The target is a MoaD/ThiS family protein from Heimdallarchaeum.

Target sequence: MNIKEYAALQILFHPSIPISQKKMEKRVKKGLTIGQALIETLKENEEAFNYLVKNEKIRPGFLILNNKIELKTTGKLESKIEGDLTIRIIPISHGG

Starting nanobody binder, numbered sequentially: EVQLVESGGGLVQAGGSLRLSCVASGIAVEDLFIAWYRQPPGNERDWVATILGKYLLYADSVKGRFTVSRDNAKNTLYLQMNSLEPEDTATYYCWDDFNDIWGQGTLVTVSS

Backbone model:
């Protein structure tokens, strides 16, 4: 596979998320949406996938950040991956 | 250059209260992804609390006792610590997640 057709996707989990692996990294094909690449990467960790994903989407109650931009509320999960990126997943409190 | 400086640590009796400050320079505090961590003597750093925009997150061990806040005019974050226990003894650090910048820490000692 040609490395310039791929980008490094890093996922950092906030410490409050009860997942023993606090980060993941995967080379993902450019042209996938950020949402697609997140789901594909999370599938590689069953604990993370079961906690964070339902029906091929990130569950409600989590922020998905690329730098300072929240990707769910800005519609940017549908954006194509064009280079390396780091995504932070942070739980929003649901009642304390 | 982003810098973080903690202060306000000291010796306090169990059951007491203490407020720590983290003064930021080089960046507006409202734009930070800031966490408080603590390092008990001889142990690794443990996450305590996070402030990210309007979201406030706390470790289970401190919920209901500690409160984070910020004062944008002073470019300062606060950690209000109430009902302190000897296990809260640690060096407390603030951390800017986005820039990977740590303060130098402030020591809190809780005596029984």
């Amino acid at each position: 596979m040609n490395i310039k057709e791929y980008a490094a996707l890093q996922i950092l989990f906030h410490p409050s998320i009860p997942i023993s692996q606090k980060k993941m990294e995967k080379r993902v094909k450019k042209g996938l949406t950020i949402g697609q690449a997140l789901i594909e990467t999370l599938k590689e960790n069953e604990e993370a996938f079961n906690y964070l994903v339902k029906n091929e989407k990130i569950r409600p109650g989590f922020l998905i950040l690329n730098n300072k931009i929240e990707l769910k509320t800005t519609g940017k999960l549908e954006s194509k991956i064009e280079g390396d990126l780091t995504i932070r997943i942070i739980p929003i409190s649901h009642g304390g | 250059e982003v810098q973080l400086v903690e202060s306000g640590g000291g010796l306090v009796q169990a059951g007491g209260s203490l407020r720590l400050s983290c003064v930021a320079s080089g960046i507006a505090v409202e734009d930070l992804f800031i966490a408080w961590y603590r390092q008990p003597p001889g142990n690794e750093r443990d996450w305590v609390a996070t402030i990210l925009g309007k979201y406030l997150l706390y470790a289970d061990s401190v919920k209901g006792r500690f409160t984070v806040s910020r004062d944008n005019a002073k470019n300062t974050l606060y950690l209000q610590m109430n009902s302190l226990e000897p296990e809260d003894t640690a060096t407390y650090y603030c951390w800017d997640d986005f820039n990977d910048i740590w303060g130098q820490g402030t020591l809190v000692t809780v005596s029984s």

All structures and outcomes below are computed by a structural model and remain unverified by experiment.

## Round 1: I27E and T50H

The binder's Ile27 (CDR1) grazes target Lys68, while Thr50 (CDR2) packs against and hydrogen-bonds to target His14. Is the I27E/T50H variant predicted to bind more tightly or more loosely than the start?

Prediction: More loosely. Glu27 forms a salt bridge with Lys68 and His50 keeps the His14 contacts, but binder Phe33 loses target His14 and Arg88. The larger histidine may crowd its neighbours, though neither mutation is tested alone. Both are dropped.

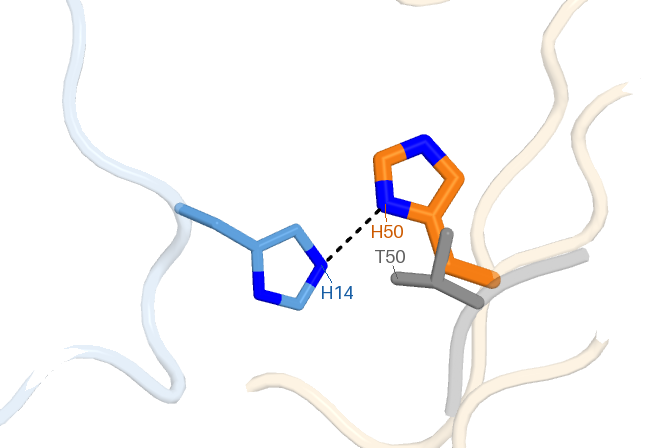
T50H beside target His14, with the old side chain gray, the new one orange and target residues blue. Throughout, dashed lines are the polar contacts of just the one model drawn; a bond that most other predictions lack is treated as absent in the text.

## Round 2: L57V and F98S

Binder Leu57 (CDR2) rests on target His14, and Phe98 (CDR3) on target Asn67, Lys68 and Arg88. Do L57V and F98S give a gain, a loss or no change in predicted binding?

Prediction: A large loss, with no reliable bound structure. Both side chains shrink, probably removing useful packing. The starting design stays.

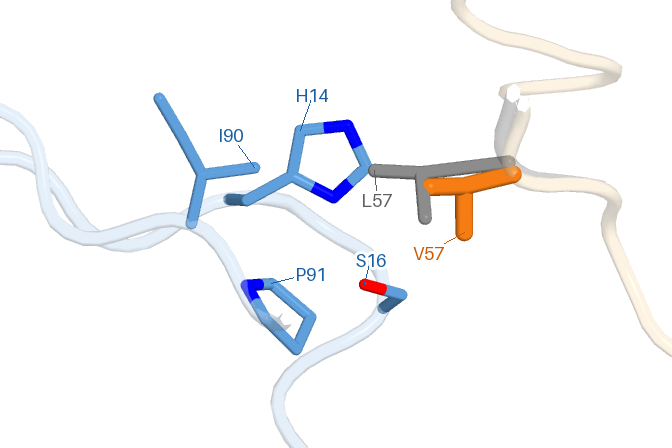
L57V overlaid on the earlier pose, near target His14, Ser16, Ile90 and Pro91.

## Round 3: A28P, I34L, L52F and K54E

Binder Leu52 (CDR2) packs against target Leu65. Ala28 and Ile34 (CDR1) and Lys54 (CDR2) make no lasting contact. Might A28P, I34L, L52F and K54E together be expected to weaken binding?

Prediction: Yes, greatly. The model cannot place this variant with confidence, so no contacts point to a cause. All four are discarded.

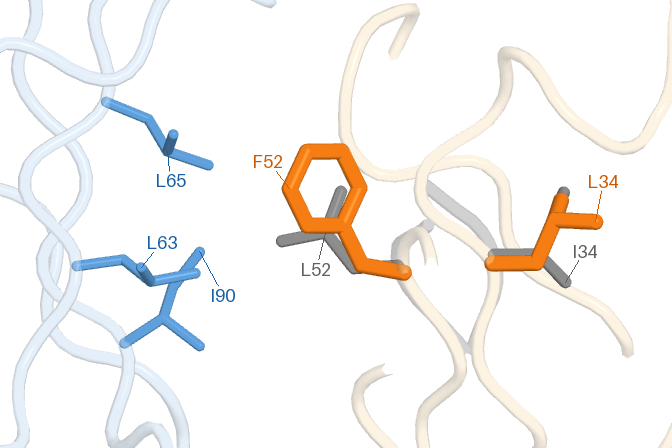
L52F and I34L, with target Leu63, Leu65 and Ile90.

## Round 4: L57I and D97P

Binder Leu57 touches target His14, and Asp97 (CDR3) packs against target Arg88 and forms a salt bridge with it. Is L57I with D97P beneficial, detrimental or neutral?

Prediction: Highly detrimental, and the binding mode is uncertain. Proline removes the charge and constrains the backbone, making it the likelier cause, but the pair is not separated. Neither is kept.

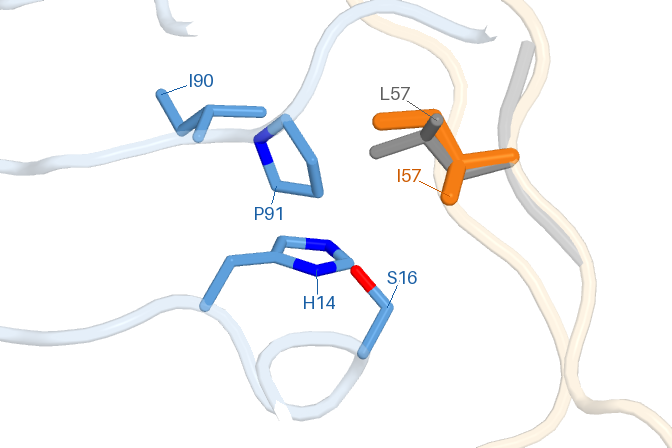
L57I overlaid on the earlier pose, near target His14, Ser16, Ile90 and Pro91.

## Round 5: F33Y and Y55F

Binder Phe33 (CDR1) contacts target His14, Arg88 and Ile90, while Tyr55 (CDR2) lies against target Leu63 and Ile92. Claim: F33Y with Y55F improves predicted binding. Agree or disagree?

Prediction: Disagree; it fares far worse, yielding no trustworthy complex. A hydroxyl added at 33 may be hard to bury, or the one removed at 55 may matter. The starting design stands.

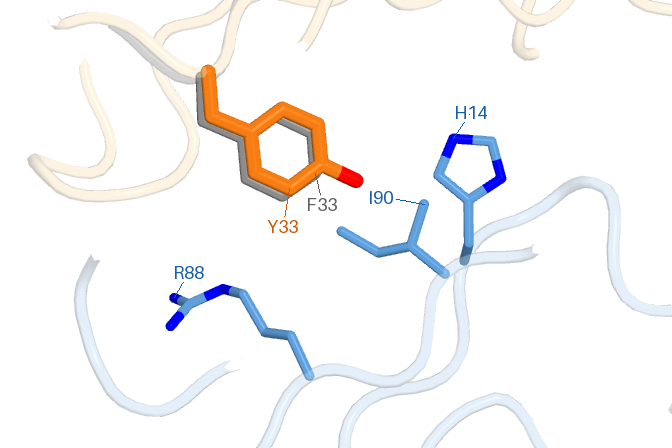
F33Y among target His14, Arg88 and Ile90.

## Round 6: G53R

Binder Gly53 (CDR2) has no stable contact with the target. Should G53R tighten or loosen modelled binding?

Prediction: Tighten it. Arg53 hydrogen-bonds to the backbone of target Lys68, probably adding an anchor beyond glycine's reach. Binder Leu57 also picks up target Pro91, and Phe98 takes over target Leu65 from Leu52. This becomes the best design so far.

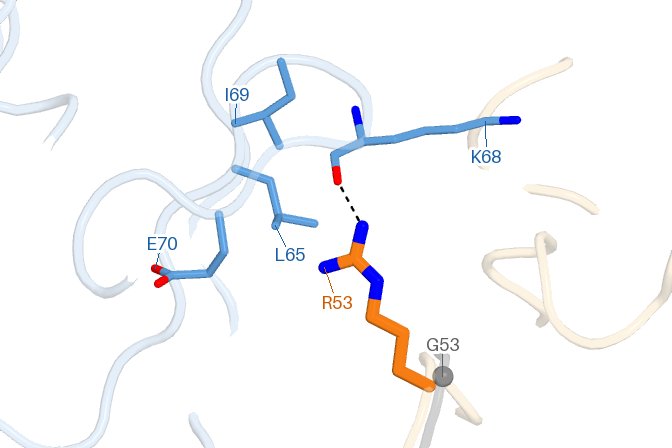
G53R near target Leu65, Lys68, Ile69 and Glu70.

## Round 7: Y55M

Binder Tyr55 packs on target Leu63 and Ile92. Against the best design so far, is Y55M a gain, a loss or neutral?

Prediction: A loss. Met55 keeps both contacts and adds target Ile90, while binder Leu56 and Leu57 reach target Ser93. The extra contacts do not explain the result; perhaps a flat ring suits this surface better than a flexible chain. Tyr55 stays.

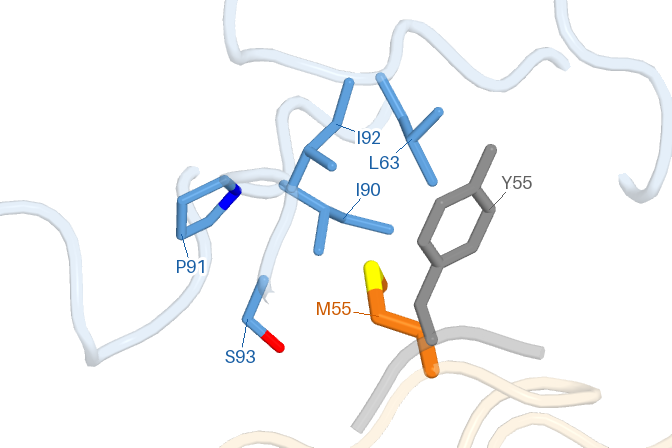
Y55M with target Leu63, Ile90, Pro91, Ile92 and Ser93.

## Round 8: Y55H and L56V

Next to binder Tyr55, which covers target Leu63 and Ile92, Leu56 (CDR2) makes no regular contact. Would Y55H with L56V be expected to bind more poorly?

Prediction: No; binding should be similar. His55 touches the same two residues, consistent with a preference for a ring, and Val56 stays off the target. Neither is adopted.

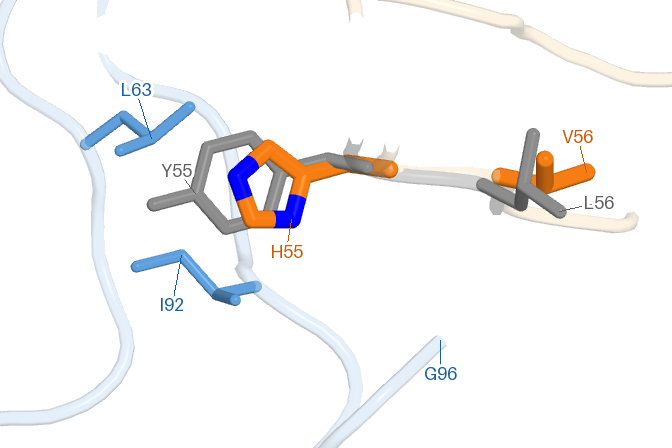
Y55H and L56V near target Leu63, Ile92 and Gly96.

## Round 9: L52W

Binder Leu52 now only brushes target Leu63, Leu65 and Ile90. Which label fits L52W: beneficial, detrimental or neutral?

Prediction: Strongly detrimental. Trp52 packs against target Leu63, Leu65 and Lys68, while binder Phe33 loses target Arg88. The double ring is probably too bulky for this spot, and Leu52 remains.

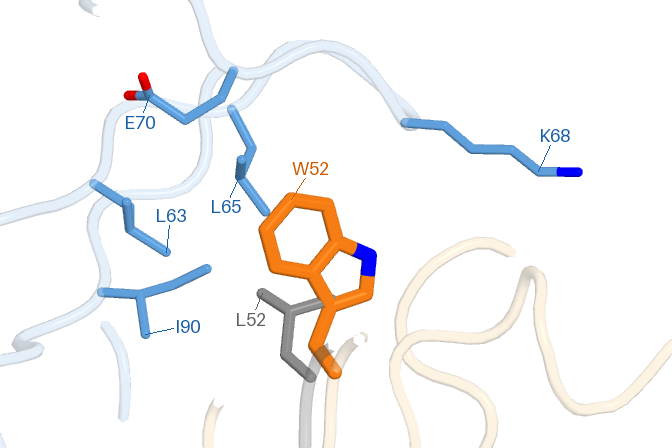
L52W with target Leu63, Leu65, Lys68, Glu70 and Ile90.

## Round 10: L52F

L52F replaces the same binder leucine, with its light touch on target Leu63, Leu65 and Ile90. Claim: predicted binding beats the best design so far. Agree or disagree?

Prediction: Disagree; it is about equal. Phe52 packs on Leu63 and Leu65, and binder Arg53 gains a salt bridge with target Glu70, but binder Phe33 and Asp97 stop packing on target Arg88. Gains and losses seem to cancel, and the mutation is not kept.

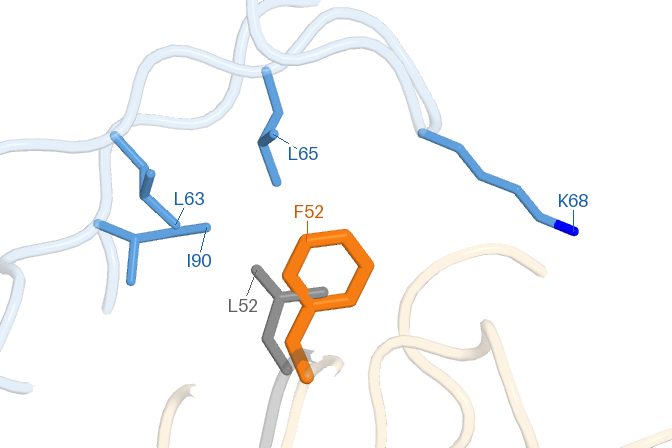
L52F with target Leu63, Leu65, Lys68 and Ile90.

## Round 11: D31E and F33M

In CDR1, binder Asp31 now just skims target Lys68, and Phe33 packs on target His14, Arg88 and Ile90. Do D31E and F33M make a tighter or looser binder in the model?

Prediction: Tighter. Glu31 still only skims Lys68, Met33 packs on Ile90 alone, and binder Asp97 loses its packing on Arg88. The contacts do not account for the gain, though flexible methionine may fit more easily. Both mutations carry forward.

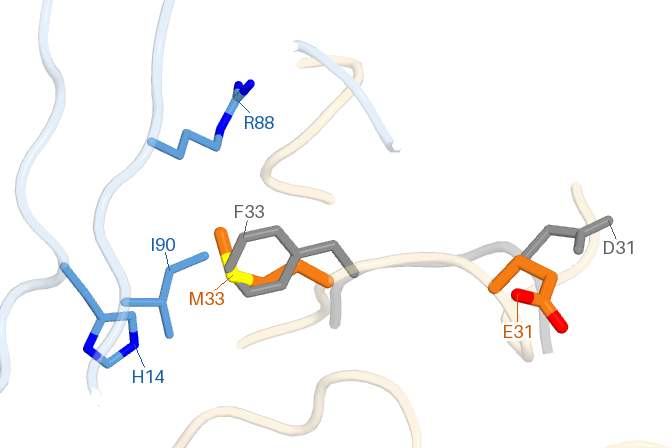
F33M and D31E, with target His14, Arg88 and Ile90.

## Round 12: I34L, L52I, L57I and N99S

Binder Leu52 grazes target Leu63, Leu65 and Ile90, and Leu57 packs on target His14 and Pro91. Ile34 and Asn99 (CDR3) lack steady contacts. Are I34L, L52I, L57I and N99S together a gain, a loss or neutral?

Prediction: A gain. Ile52 settles on Leu63, Ile57 keeps His14 but not Pro91, and binder Asp97 packs on target Arg88 again. Leu34 and Ser99 stay off the target. The reshaped side chains may fit better, but no single mutation can be credited. All four join the best design so far.

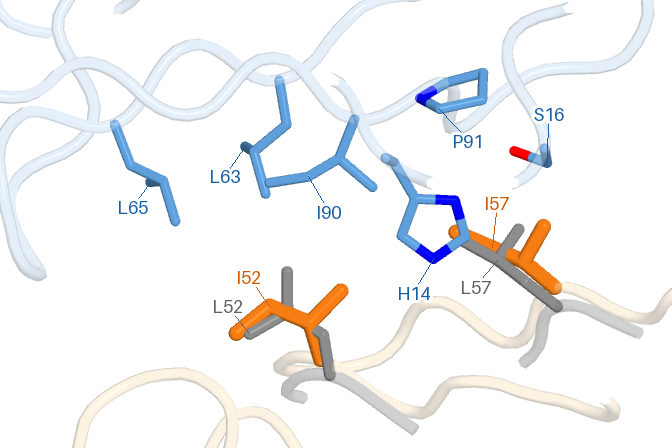
L57I and L52I, with target His14, Ser16, Leu63, Leu65, Ile90 and Pro91.

## Round 13: R53I and I57M

Binder Arg53 now engages both the backbone of target Lys68 and, through a salt bridge, target Glu70. Ile57 rests on target His14. Might R53I with I57M be expected to bind more poorly?

Prediction: Yes, much more poorly, with no dependable pose. Isoleucine can make neither of arginine's polar contacts, a plausible cause, although Met57 may contribute. Both are rejected.

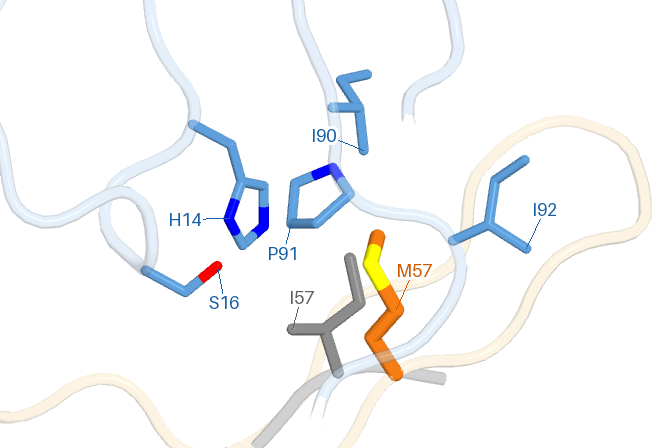
I57M near target His14, Ser16, Ile90, Pro91 and Ile92.

## Round 14: T50L and Y55F

Binder Thr50 hydrogen-bonds to target His14, and Tyr55 covers target Leu63 and Ile92. Is T50L with Y55F beneficial, detrimental or neutral?

Prediction: Severely detrimental; no convincing complex emerges. Leucine's side chain cannot hydrogen-bond to His14, but Y55F also appears in round 5, so either could be responsible. Neither is retained.

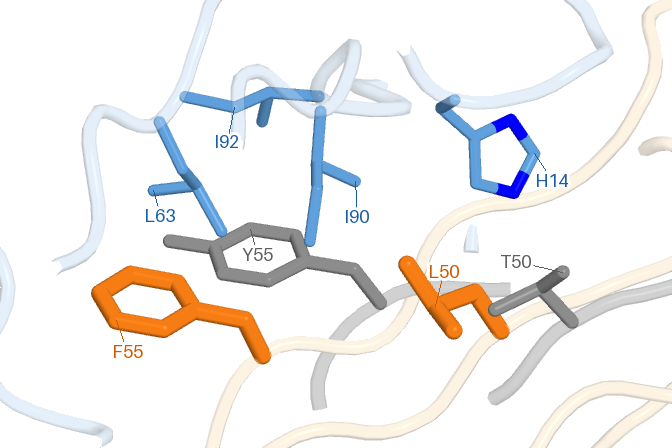
Y55F and T50L, with target His14, Leu63, Ile90 and Ile92.

## Round 15: I27F, Y55R, D97Y and F98R

Binder Ile27 brushes target Lys68, Tyr55 contacts target Leu63 and Ile92, Asp97 holds target Arg88, and Phe98 packs on target Leu65, Lys68 and Arg88. Claim: I27F, Y55R, D97Y and F98R improve predicted binding. Agree or disagree?

Prediction: Disagree; the variant fares far worse and cannot be placed reliably. Removing an acid and adding an arginine near Lys68 and Arg88 probably invites repulsion, though the causes cannot be separated. All four are dropped.

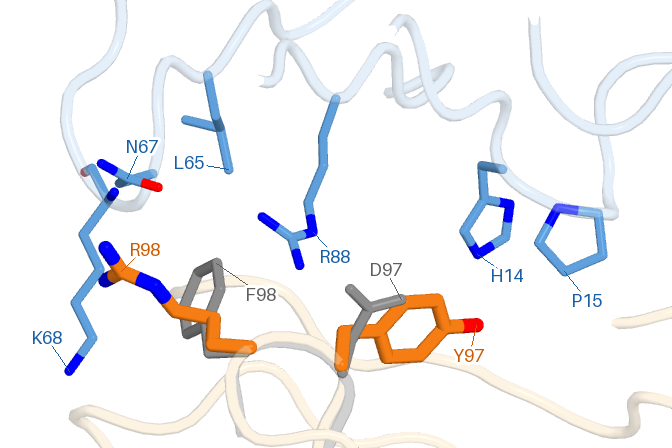
D97Y and F98R overlaid on the earlier pose, with target His14, Pro15, Leu65, Asn67, Lys68 and Arg88.

## Round 16: I57Y and D97Q

Binder Ile57 touches target His14, while Asp97 engages target Arg88 through a salt bridge, packing and a backbone hydrogen bond. Do I57Y and D97Q tighten or loosen modelled binding?

Prediction: They loosen it greatly, leaving the pose uncertain. Glutamine lacks the charge for the salt bridge, and tyrosine may crowd His14. Neither is kept.

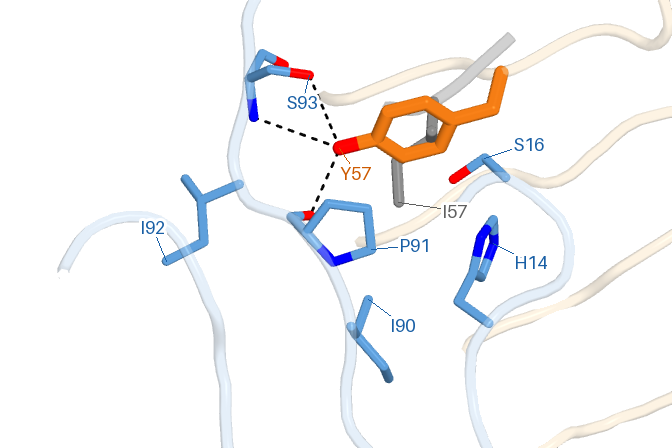
I57Y near target His14, Ser16, Ile90, Pro91, Ile92 and Ser93.

## What the target favors

The best design overall comes from round 12 and carries D31E, F33M, I34L, L52I, G53R, L57I and N99S. It is predicted to bind far better than the start, with a confidently modelled interface.

Final sequence: EVQLVESGGGLVQAGGSLRLSCVASGIAVEELMLAWYRQPPGNERDWVATIIRKYLIYADSVKGRFTVSRDNAKNTLYLQMNSLEPEDTATYYCWDDFSDIWGQGTLVTVSS

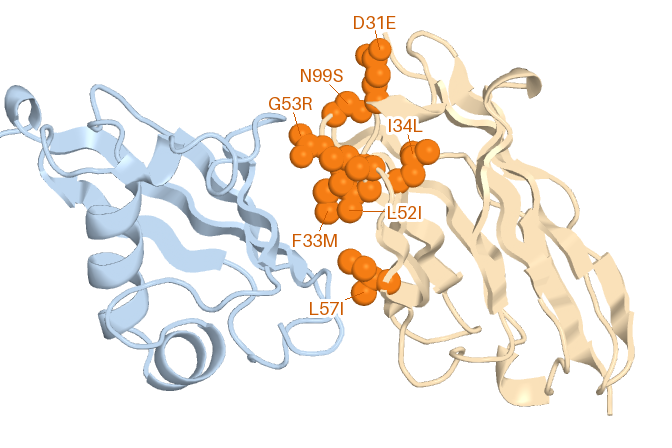
The final complex, with the target pale blue, the binder pale orange and the changed side chains as orange spheres.

The predictions favor hydrophobic packing held by a few polar anchors. Around target His14, they favor binder Thr50 for its hydrogen bond, leucine or isoleucine at 57, and framework Trp47, which also covers target Pro15 and Ser16 and is never varied. The target's hydrophobic patch suits methionine at binder position 33 against Ile90, a medium-sized side chain at 52 against Leu63, and a tyrosine or histidine ring at 55 over Leu63 and Ile92.

Binder Arg53, the only improvement traced to a single mutation, reaches the target's Lys68 backbone and Glu70. Binder Asp97 supplies a negative charge for target Arg88, and Phe98 packs against target Leu65, Lys68 and Arg88.

The predictions argue directly against tryptophan at binder position 52 and methionine at 55. They also discourage replacing Thr50, Arg53, Asp97 or Phe98, although that evidence comes only from combined mutations.